Client: The target is a DUF3077 domain-containing protein from Pseudomonas.

Target sequence: MDKLVPAPPAPERQFFTTTPDLSFEDALAHASSVLRCAAVAAQTAGDQLDGPSRTLVLSVMHLVDMASVMVDRSLECVLPR

Starting antibody Fv, numbered sequentially along each chain: VH: QVQLQESGPGLVKPSETLSLTCTVSGFSISGRKWHWVRQAPGKGLEWLGVINGEGGTNYNTPFTSRLTISVDTSKNQFSLKLSSVTAADTAVYYCARSSHLLFDHWGQGTLVTVSS VL: EIVLTQSPDFQSVTPKEKVTITCRASQSVFLQLHWYQQKPDQSPKLLIKHAFESVSGIPSRFSGSGSGTDFTLTINSLEAEDAATYYCQQFRSGRYTFGQGTKLEIK

Predicted starting complex, target first:
């Protein structure tokens, strides 16, 4: 179990720190989750905007989605632990 | 068109080794990760373990001493051996493929009964 | 080990009603939570991936929500064919675990 570092205000923020025993598979799974959350946040923010600002924020969502694809493909190459 | 099919004996005697093979068609076994999952009659799903095309494995904790998963890339197959079986190992056994840490394809399942 | 607890264990439901099934994780699994449908004598079928993402070929009446520890599968207008057992599944720390299942039957 990876409960080595208590005490950021939200449990999800503990995934922003690495620990010595975090596997590559766990690290990539965490990264995938963070990127999906970022995409949702960008979508939500962009849906509240119009004009060029909306286009810019939704473009960030697209870039995050592309990075997420690369992380997910990397997961397929990592040995199970 | 990915298809997985379990095969092996449906009846195994207590204390013997349960042995199953999953044949994969429509996809190279070396491209993803492959799992065994079982379901005792009337019960839920239980993950047993995973193997990749290079033979790397990870087993669920209760099974680490009894379970061996292996892969034969020339036959596009992977297999399960569970030693020292008891009646508690009676279940439907599924092979499955994972992508992105979820199970996107499942075999049809095969019932294995442990009985004298 | 992360335990997934589903609620309810069993529900008798009326067609065309909205049905909600919950899955609670003992620790955060972020978005690594997926839903499966298993009809009698069939293998499981993926319904929702990564908490909320749709799966090709799955009717739009199925939707998912949640993150972290609390997740929900919703069937917005139940059909008779939706009588099945539903499972949530997570991955963390090298382990894949399933919830205990929620069985839906038609009244």
């Amino acid at each position: 179990m990876d409960k080595l570092v208590p005490a950021p205000p939200a449990p999800e923020r503990q995934f922003f720190t690495t620990t010595p025993d975090l596997s590559f598979e766990d690290a990539l799974a965490h990264a995938s989750s963070v990127l999906r959350c970022a995409a949702v946040a960008a979508q939500t923010a962009g849906d509240q905007l119009d004009g060029p600002s909306r286009t810019l924020v939704l473009s960030v969502m697209h870039l995050v989605d592309m990075a997420s694809v690369m992380v997910d493909r990397s997961l397929e190459c990592v040995l199970p632990r | 068109q990915v298809q997985l099919q379990e095969s092996g004996p449906g009846l195994v005697k207590p204390s013997e080794t349960l042995s199953l093979t999953c044949t994969v068609s429509g996809f190279s076994i070396s491209g993803r990760k492959w799992h065994w999952v079982r379901q005792a009659p009337g019960k839920g799903l239980e993950w047993l373990g995973v193997i990749n095309g290079e033979g790397g494995t990870n087993y669920n904790t209760p099974f680490t001493s009894r379970l061996t998963i292996s892969v034969d890339t020339s036959k596009n197959q992977f297999s399960l051996k569970l030693s020292s079986v008891t009646a508690a190992d009676t279940a439907v056994y599924y092979c499955a493929r994972s992508s992105h840490l979820l199970f996107d394809h499942w075999g049809q399942g095969t019932l294995v009964t442990v009985s004298s | 080990e992360i335990v997934l607890t589903q609620s309810p264990d069993f529900q008798s439901v009326t067609p065309k009603e909205k049905v909600t099934i919950t899955c609670r994780a003992s620790q955060s699994v972020f978005l690594q939570l997926h839903w499966y449908q298993q009809k009698p004598d069939q293998s499981p079928k993926l319904l929702i991936k990564h908490a909320f993402e749709s799966v090709s070929g799955i009717p739009s009446r199925f939707s998912g929500s949640g993150s972290g520890t609390d997740f929900t599968l919703t069937i917005n207008s139940l059909e008779a064919e939706d009588a099945a057992t539903y499972y949530c599944q997570q991955f963390r720390s090298g382990r894949y675990t399933f919830g205990q299942g929620t069985k839906l039957e038609i009244k």

Consultant: All structures and binding effects here are computed estimates that only experiments could confirm.

Client: The first design changes L to K at heavy position 101 and Q to V at light position 27. Heavy L101 rests against target A29 and L75, while light Q27 has no stable contact. What happens?

Consultant: It scores far below the start, which remains the incumbent. No reliable pose emerges. Putting a charge on a hydrophobic patch is a plausible cause, but neither mutation is tested alone.

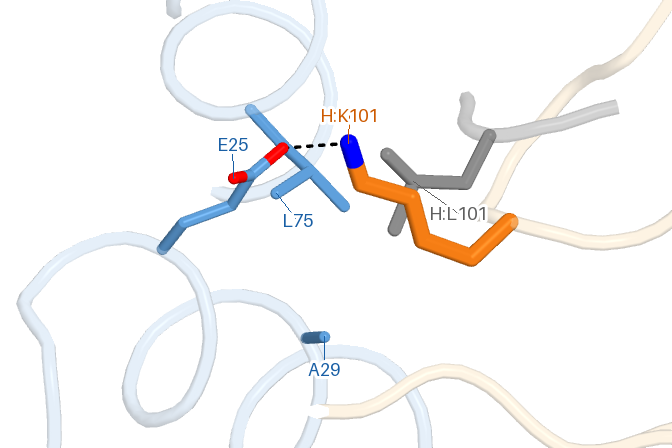
L to K at heavy position 101, with the old side chain gray, the new one orange, and target E25, A29 and L75 blue. Dashes in these pictures mark polar contacts in a single prediction; the discussion ignores those that don't recur across predictions.

Client: What about K to L at heavy position 33? The lysine forms a salt bridge with target E25, hydrogen-bonds to the backbone of L75 and V78, and touches P80.

Consultant: That is a much poorer predicted binder, without a dependable pose, so the lysine stays. Leucine can make none of those polar bonds, which probably explains the drop.

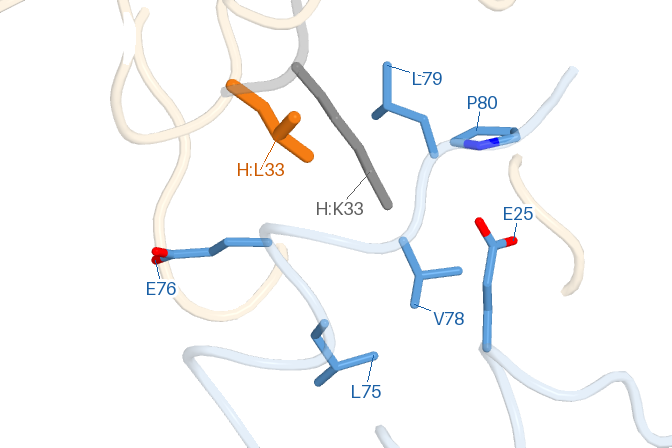
K to L at heavy position 33, near target E25, L75, V78 and P80.

Client: Take H to V at heavy position 100 with F to R at light position 91. The histidine lies against target D72 and E76, its backbone bonding to E76. The phenylalanine touches target E25.

Consultant: This design ranks higher and becomes the incumbent. Heavy V100 keeps the backbone bond and the contact with target D72, while light R91 forms salt bridges with target E25 and D26. Matching those acids may outweigh the loss of contacts elsewhere with target A29 and R81, though either mutation could be responsible.

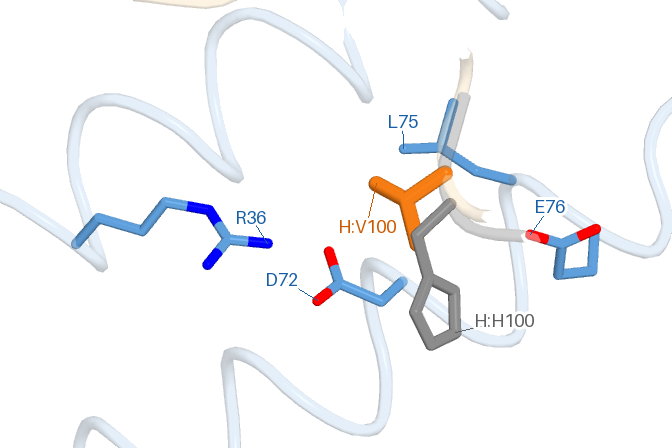
H to V at heavy position 100, near target D72 and E76.

Client: Suppose V returns to H at heavy position 100 and R to F at light position 91, along with S to G at heavy position 99, where serine grazes target E76.

Consultant: It comes out behind in the prediction. Heavy H100 and R32 both bond to target E76, but light F91 only rests against target E25 and A29. Losing the arginine's salt bridges may hurt, as may a loop loosened by glycine.

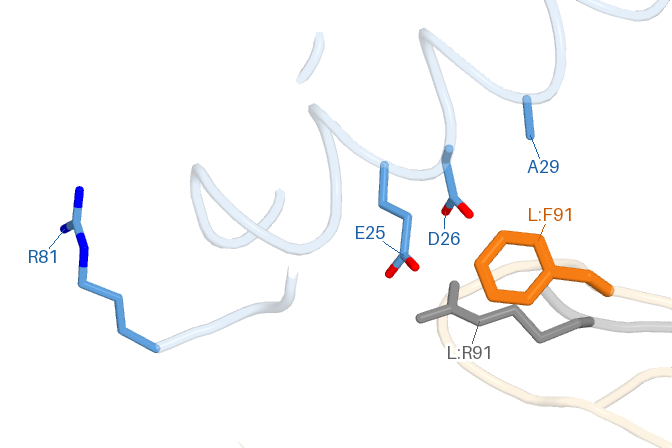
R to F at light position 91, near target E25, D26 and A29.

Client: And L to T at light position 31? In the incumbent, this leucine touches target C37, and its backbone bonds to target S33.

Consultant: The mutation is computed to be favorable and is carried forward. Threonine keeps the backbone bond, settles against target S33 and adds a side-chain hydrogen bond to it. A small hydroxyl partner seems to suit that serine, even though salt bridges from heavy K33 to target E25 and light R91 to target D26 disappear.

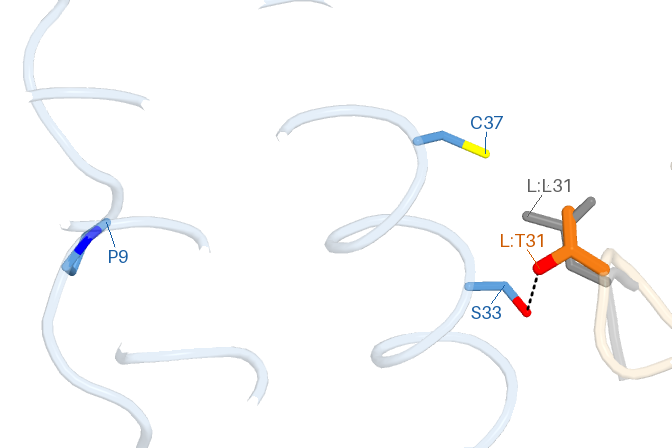
L to T at light position 31, near target S33 and C37.

Client: Consider N to V at heavy position 58, V to K at heavy position 100 and S to M at light position 93. On the target, the asparagine touches P80 and R81, the valine meets D72 and E76, and the serine's backbone bonds to D26.

Consultant: Together they rank far lower. Both backbone bonds survive, but heavy V58 loses target R81, and heavy K100 sits close to target R36. Repulsion between those last two is a reasonable suspect, though it is not isolated.

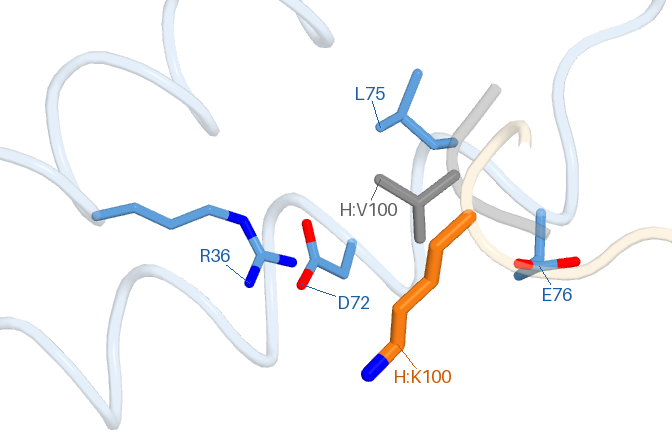
V to K at heavy position 100, near target R36, D72 and E76.

Client: How does S to D at heavy position 99 fare? The serine only brushes target E76.

Consultant: It scores below the incumbent. The aspartate puts a negative charge beside that glutamate, and they probably repel.

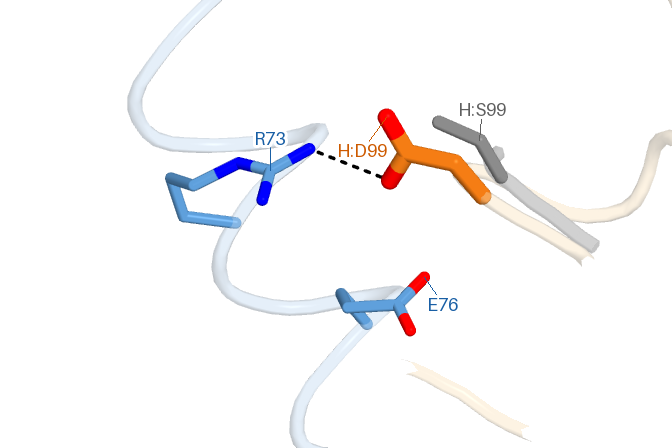
S to D at heavy position 99, near target R73 and E76.

Client: What of E to K at heavy position 54, which has no lasting target contact?

Consultant: This charge reversal is computed to be unfavorable. Lysine finds no partner either, so the contacts offer no explanation.

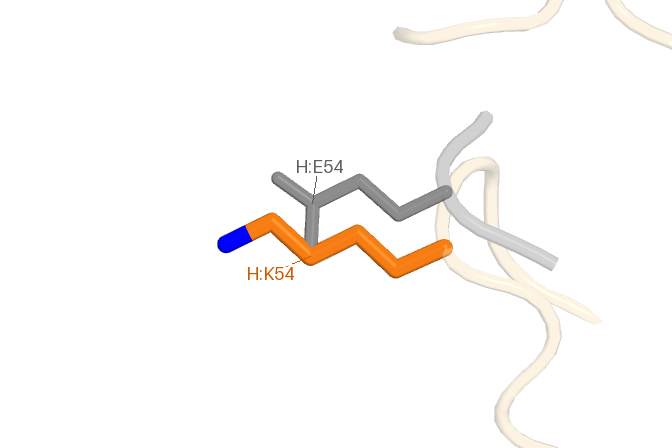
E to K at heavy position 54, with no target residue close enough to draw.

Client: Take T to H at light position 31, where threonine touches and hydrogen-bonds to target S33.

Consultant: Histidine ranks lower. It keeps those interactions and also reaches target C37, as leucine does. Both larger residues trail threonine, suggesting that compactness matters more here than extra contact.

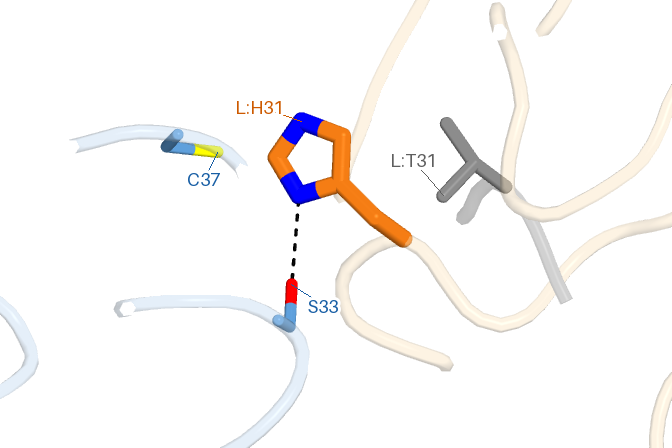
T to H at light position 31, near target S33 and C37.

Client: And V to L at heavy position 50? The valine sits against target P80.

Consultant: The result is a poorer predicted binder. Leucine makes no stable contact, and heavy N58 also loses target P80. The longer side chain seems to disturb the fit around the proline.

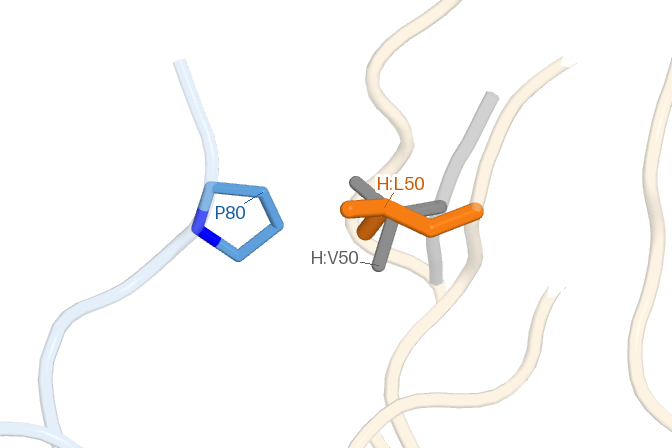
V to L at heavy position 50, near target P80.

Client: Consider N to Y at heavy position 58, V to S at heavy position 100 and T to H at light position 31. The old residues meet target P80 and R81, D72 and E76, and S33, respectively.

Consultant: That design scores far below the incumbent. The pose shifts: heavy Y58 loses target R81, heavy S100 loses target D72, and light H31 reaches target P6 and C37. Heavy V50 and N52 leave target P80, although heavy K33 regains its salt bridge. The rearrangement may be the cost, and only the histidine is separately shown to be unfavorable.

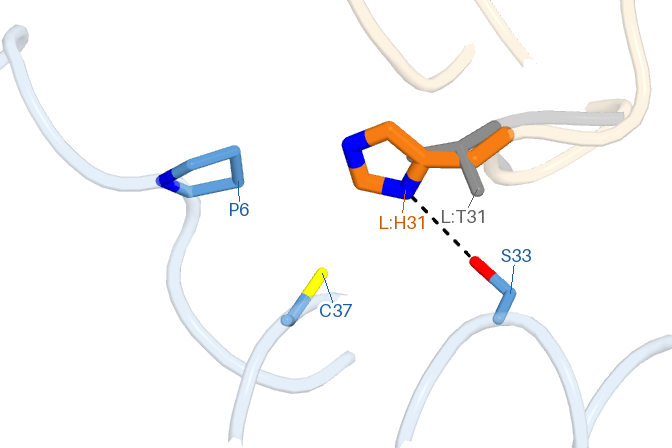
T to H at light position 31, near target P6, S33 and C37, with the old binder laid onto the new pose.

Client: What about G to R at heavy position 56, where glycine skims target P80?

Consultant: The prediction puts it behind. The arginine touches target L79, and light R92 and S93 gain bonds to target D26, so the contacts do not account for the decline.

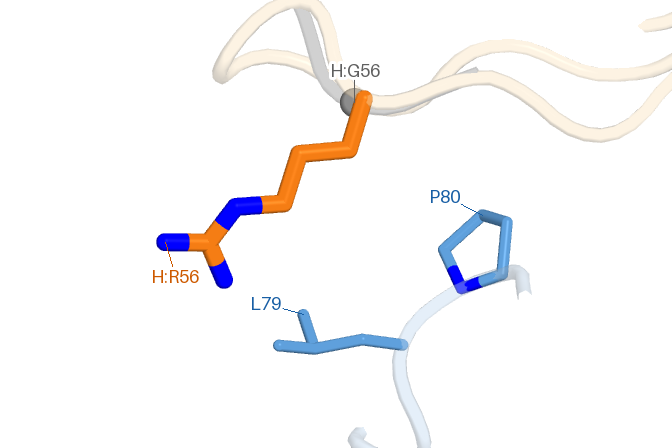
G to R at heavy position 56, near target L79 and P80, with the binders overlaid.

Client: And T to L at heavy position 57, also in marginal contact with target P80?

Consultant: It ranks about level, and the incumbent stays. Leucine merely grazes target P80 and R81, probably too lightly to matter.

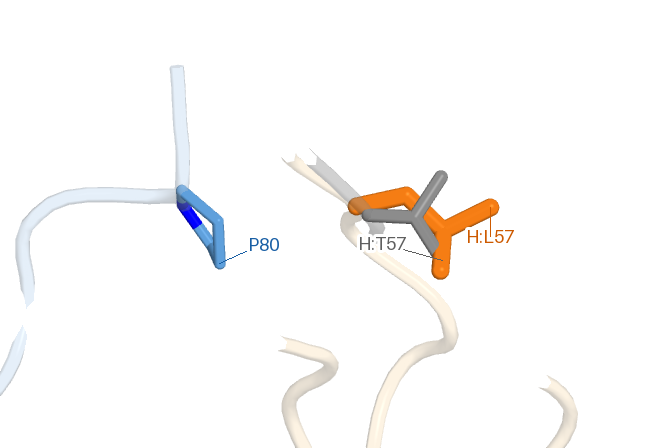
T to L at heavy position 57, near target P80, with the binders overlaid.

Client: How about N to D at heavy position 58? The asparagine lies against target P80 and R81.

Consultant: It scores about the same and is not kept. Aspartate retains target P80 but loses R81 despite their opposite charges, so that contact appears dispensable.

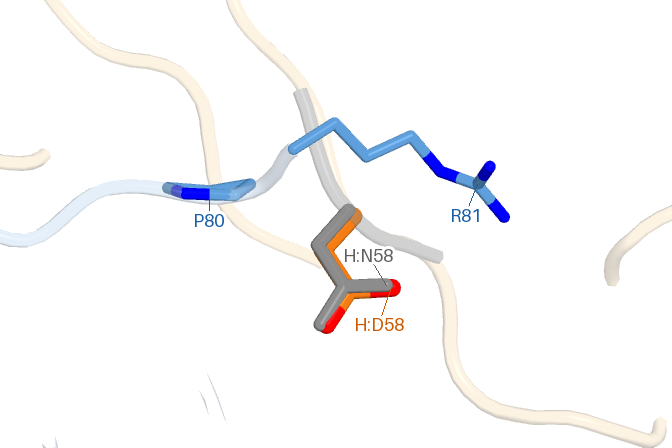
N to D at heavy position 58, near target P80 and R81.

Client: Take E to K at heavy position 54, S to D at heavy position 99 and Q to N at light position 32. The glutamate has no stable contact, and the serine brushes target E76. The glutamine touches target A29 and hydrogen-bonds to its backbone and to target S33.

Consultant: This design comes out ahead in the prediction and becomes the incumbent. Light N32 keeps only the bond to target A29, and heavy K54 still has no partner. Heavy D99 remains near target E76 but now forms a salt bridge with target R73, which also lies near the like-charged heavy R32. Each heavy mutation is unfavorable alone, so the gain seems to depend on context. Perhaps the shorter asparagine lets the chains settle differently.

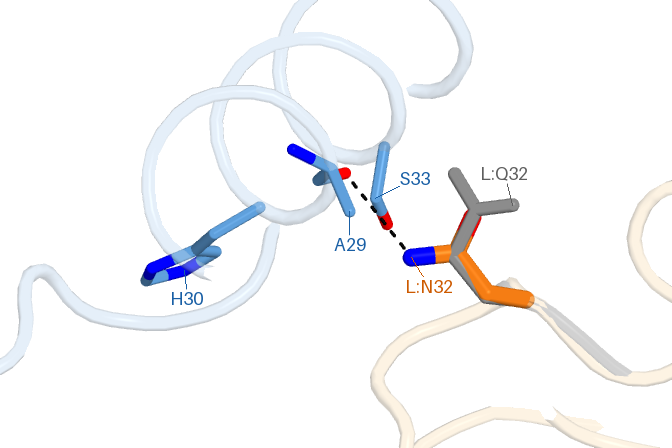
Q to N at light position 32, near target A29, H30 and S33, with the binders overlaid.

Client: Which design is best overall?

Consultant: That one, which ranks far higher than the start, with moderate confidence in its predicted interface. It carries heavy K54, D99 and V100, and light T31, N32 and R91.

Final sequence: VH: QVQLQESGPGLVKPSETLSLTCTVSGFSISGRKWHWVRQAPGKGLEWLGVINGKGGTNYNTPFTSRLTISVDTSKNQFSLKLSSVTAADTAVYYCARSDVLLFDHWGQGTLVTVSS VL: EIVLTQSPDFQSVTPKEKVTITCRASQSVFTNLHWYQQKPDQSPKLLIKHAFESVSGIPSRFSGSGSGTDFTLTINSLEAEDAATYYCQQRRSGRYTFGQGTKLEIK

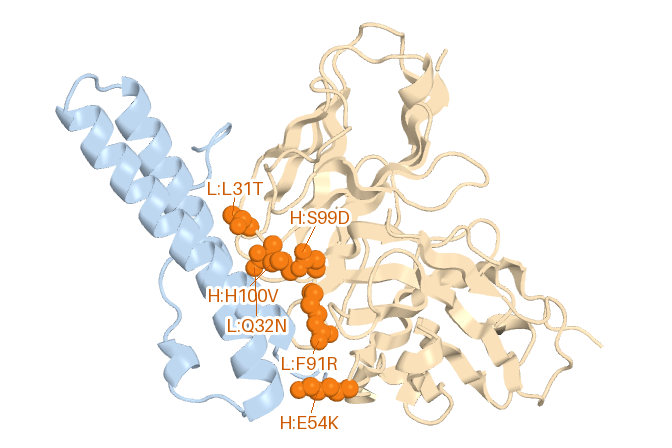
The final complex, with the target pale blue, the binder pale orange and the changed side chains as orange spheres.

Client: What does this target want from a binder?

Consultant: On the heavy chain, the predictions favor lysine at 33 for the backbone of target L75 and V78, and compact valine at 50 against target P80. Less directly, they support hydrophobic residues at heavy 100 and 101, against target D72 and L75.

On the light chain, they favor a small hydroxyl side chain at 31 for target S33 and, within combinations, arginine at 91 for target E25 and asparagine at 32 for target A29. Light H50, F52 and E53 cover target R36 and V40 but are never varied.

They discourage leucine at heavy 33 or 50, arginine at heavy 56, bulk at light 31, and probably positive charge at heavy 100 or 101. Heavy K54 and D99 are favored only together with light N32, where the aspartate reaches target R73.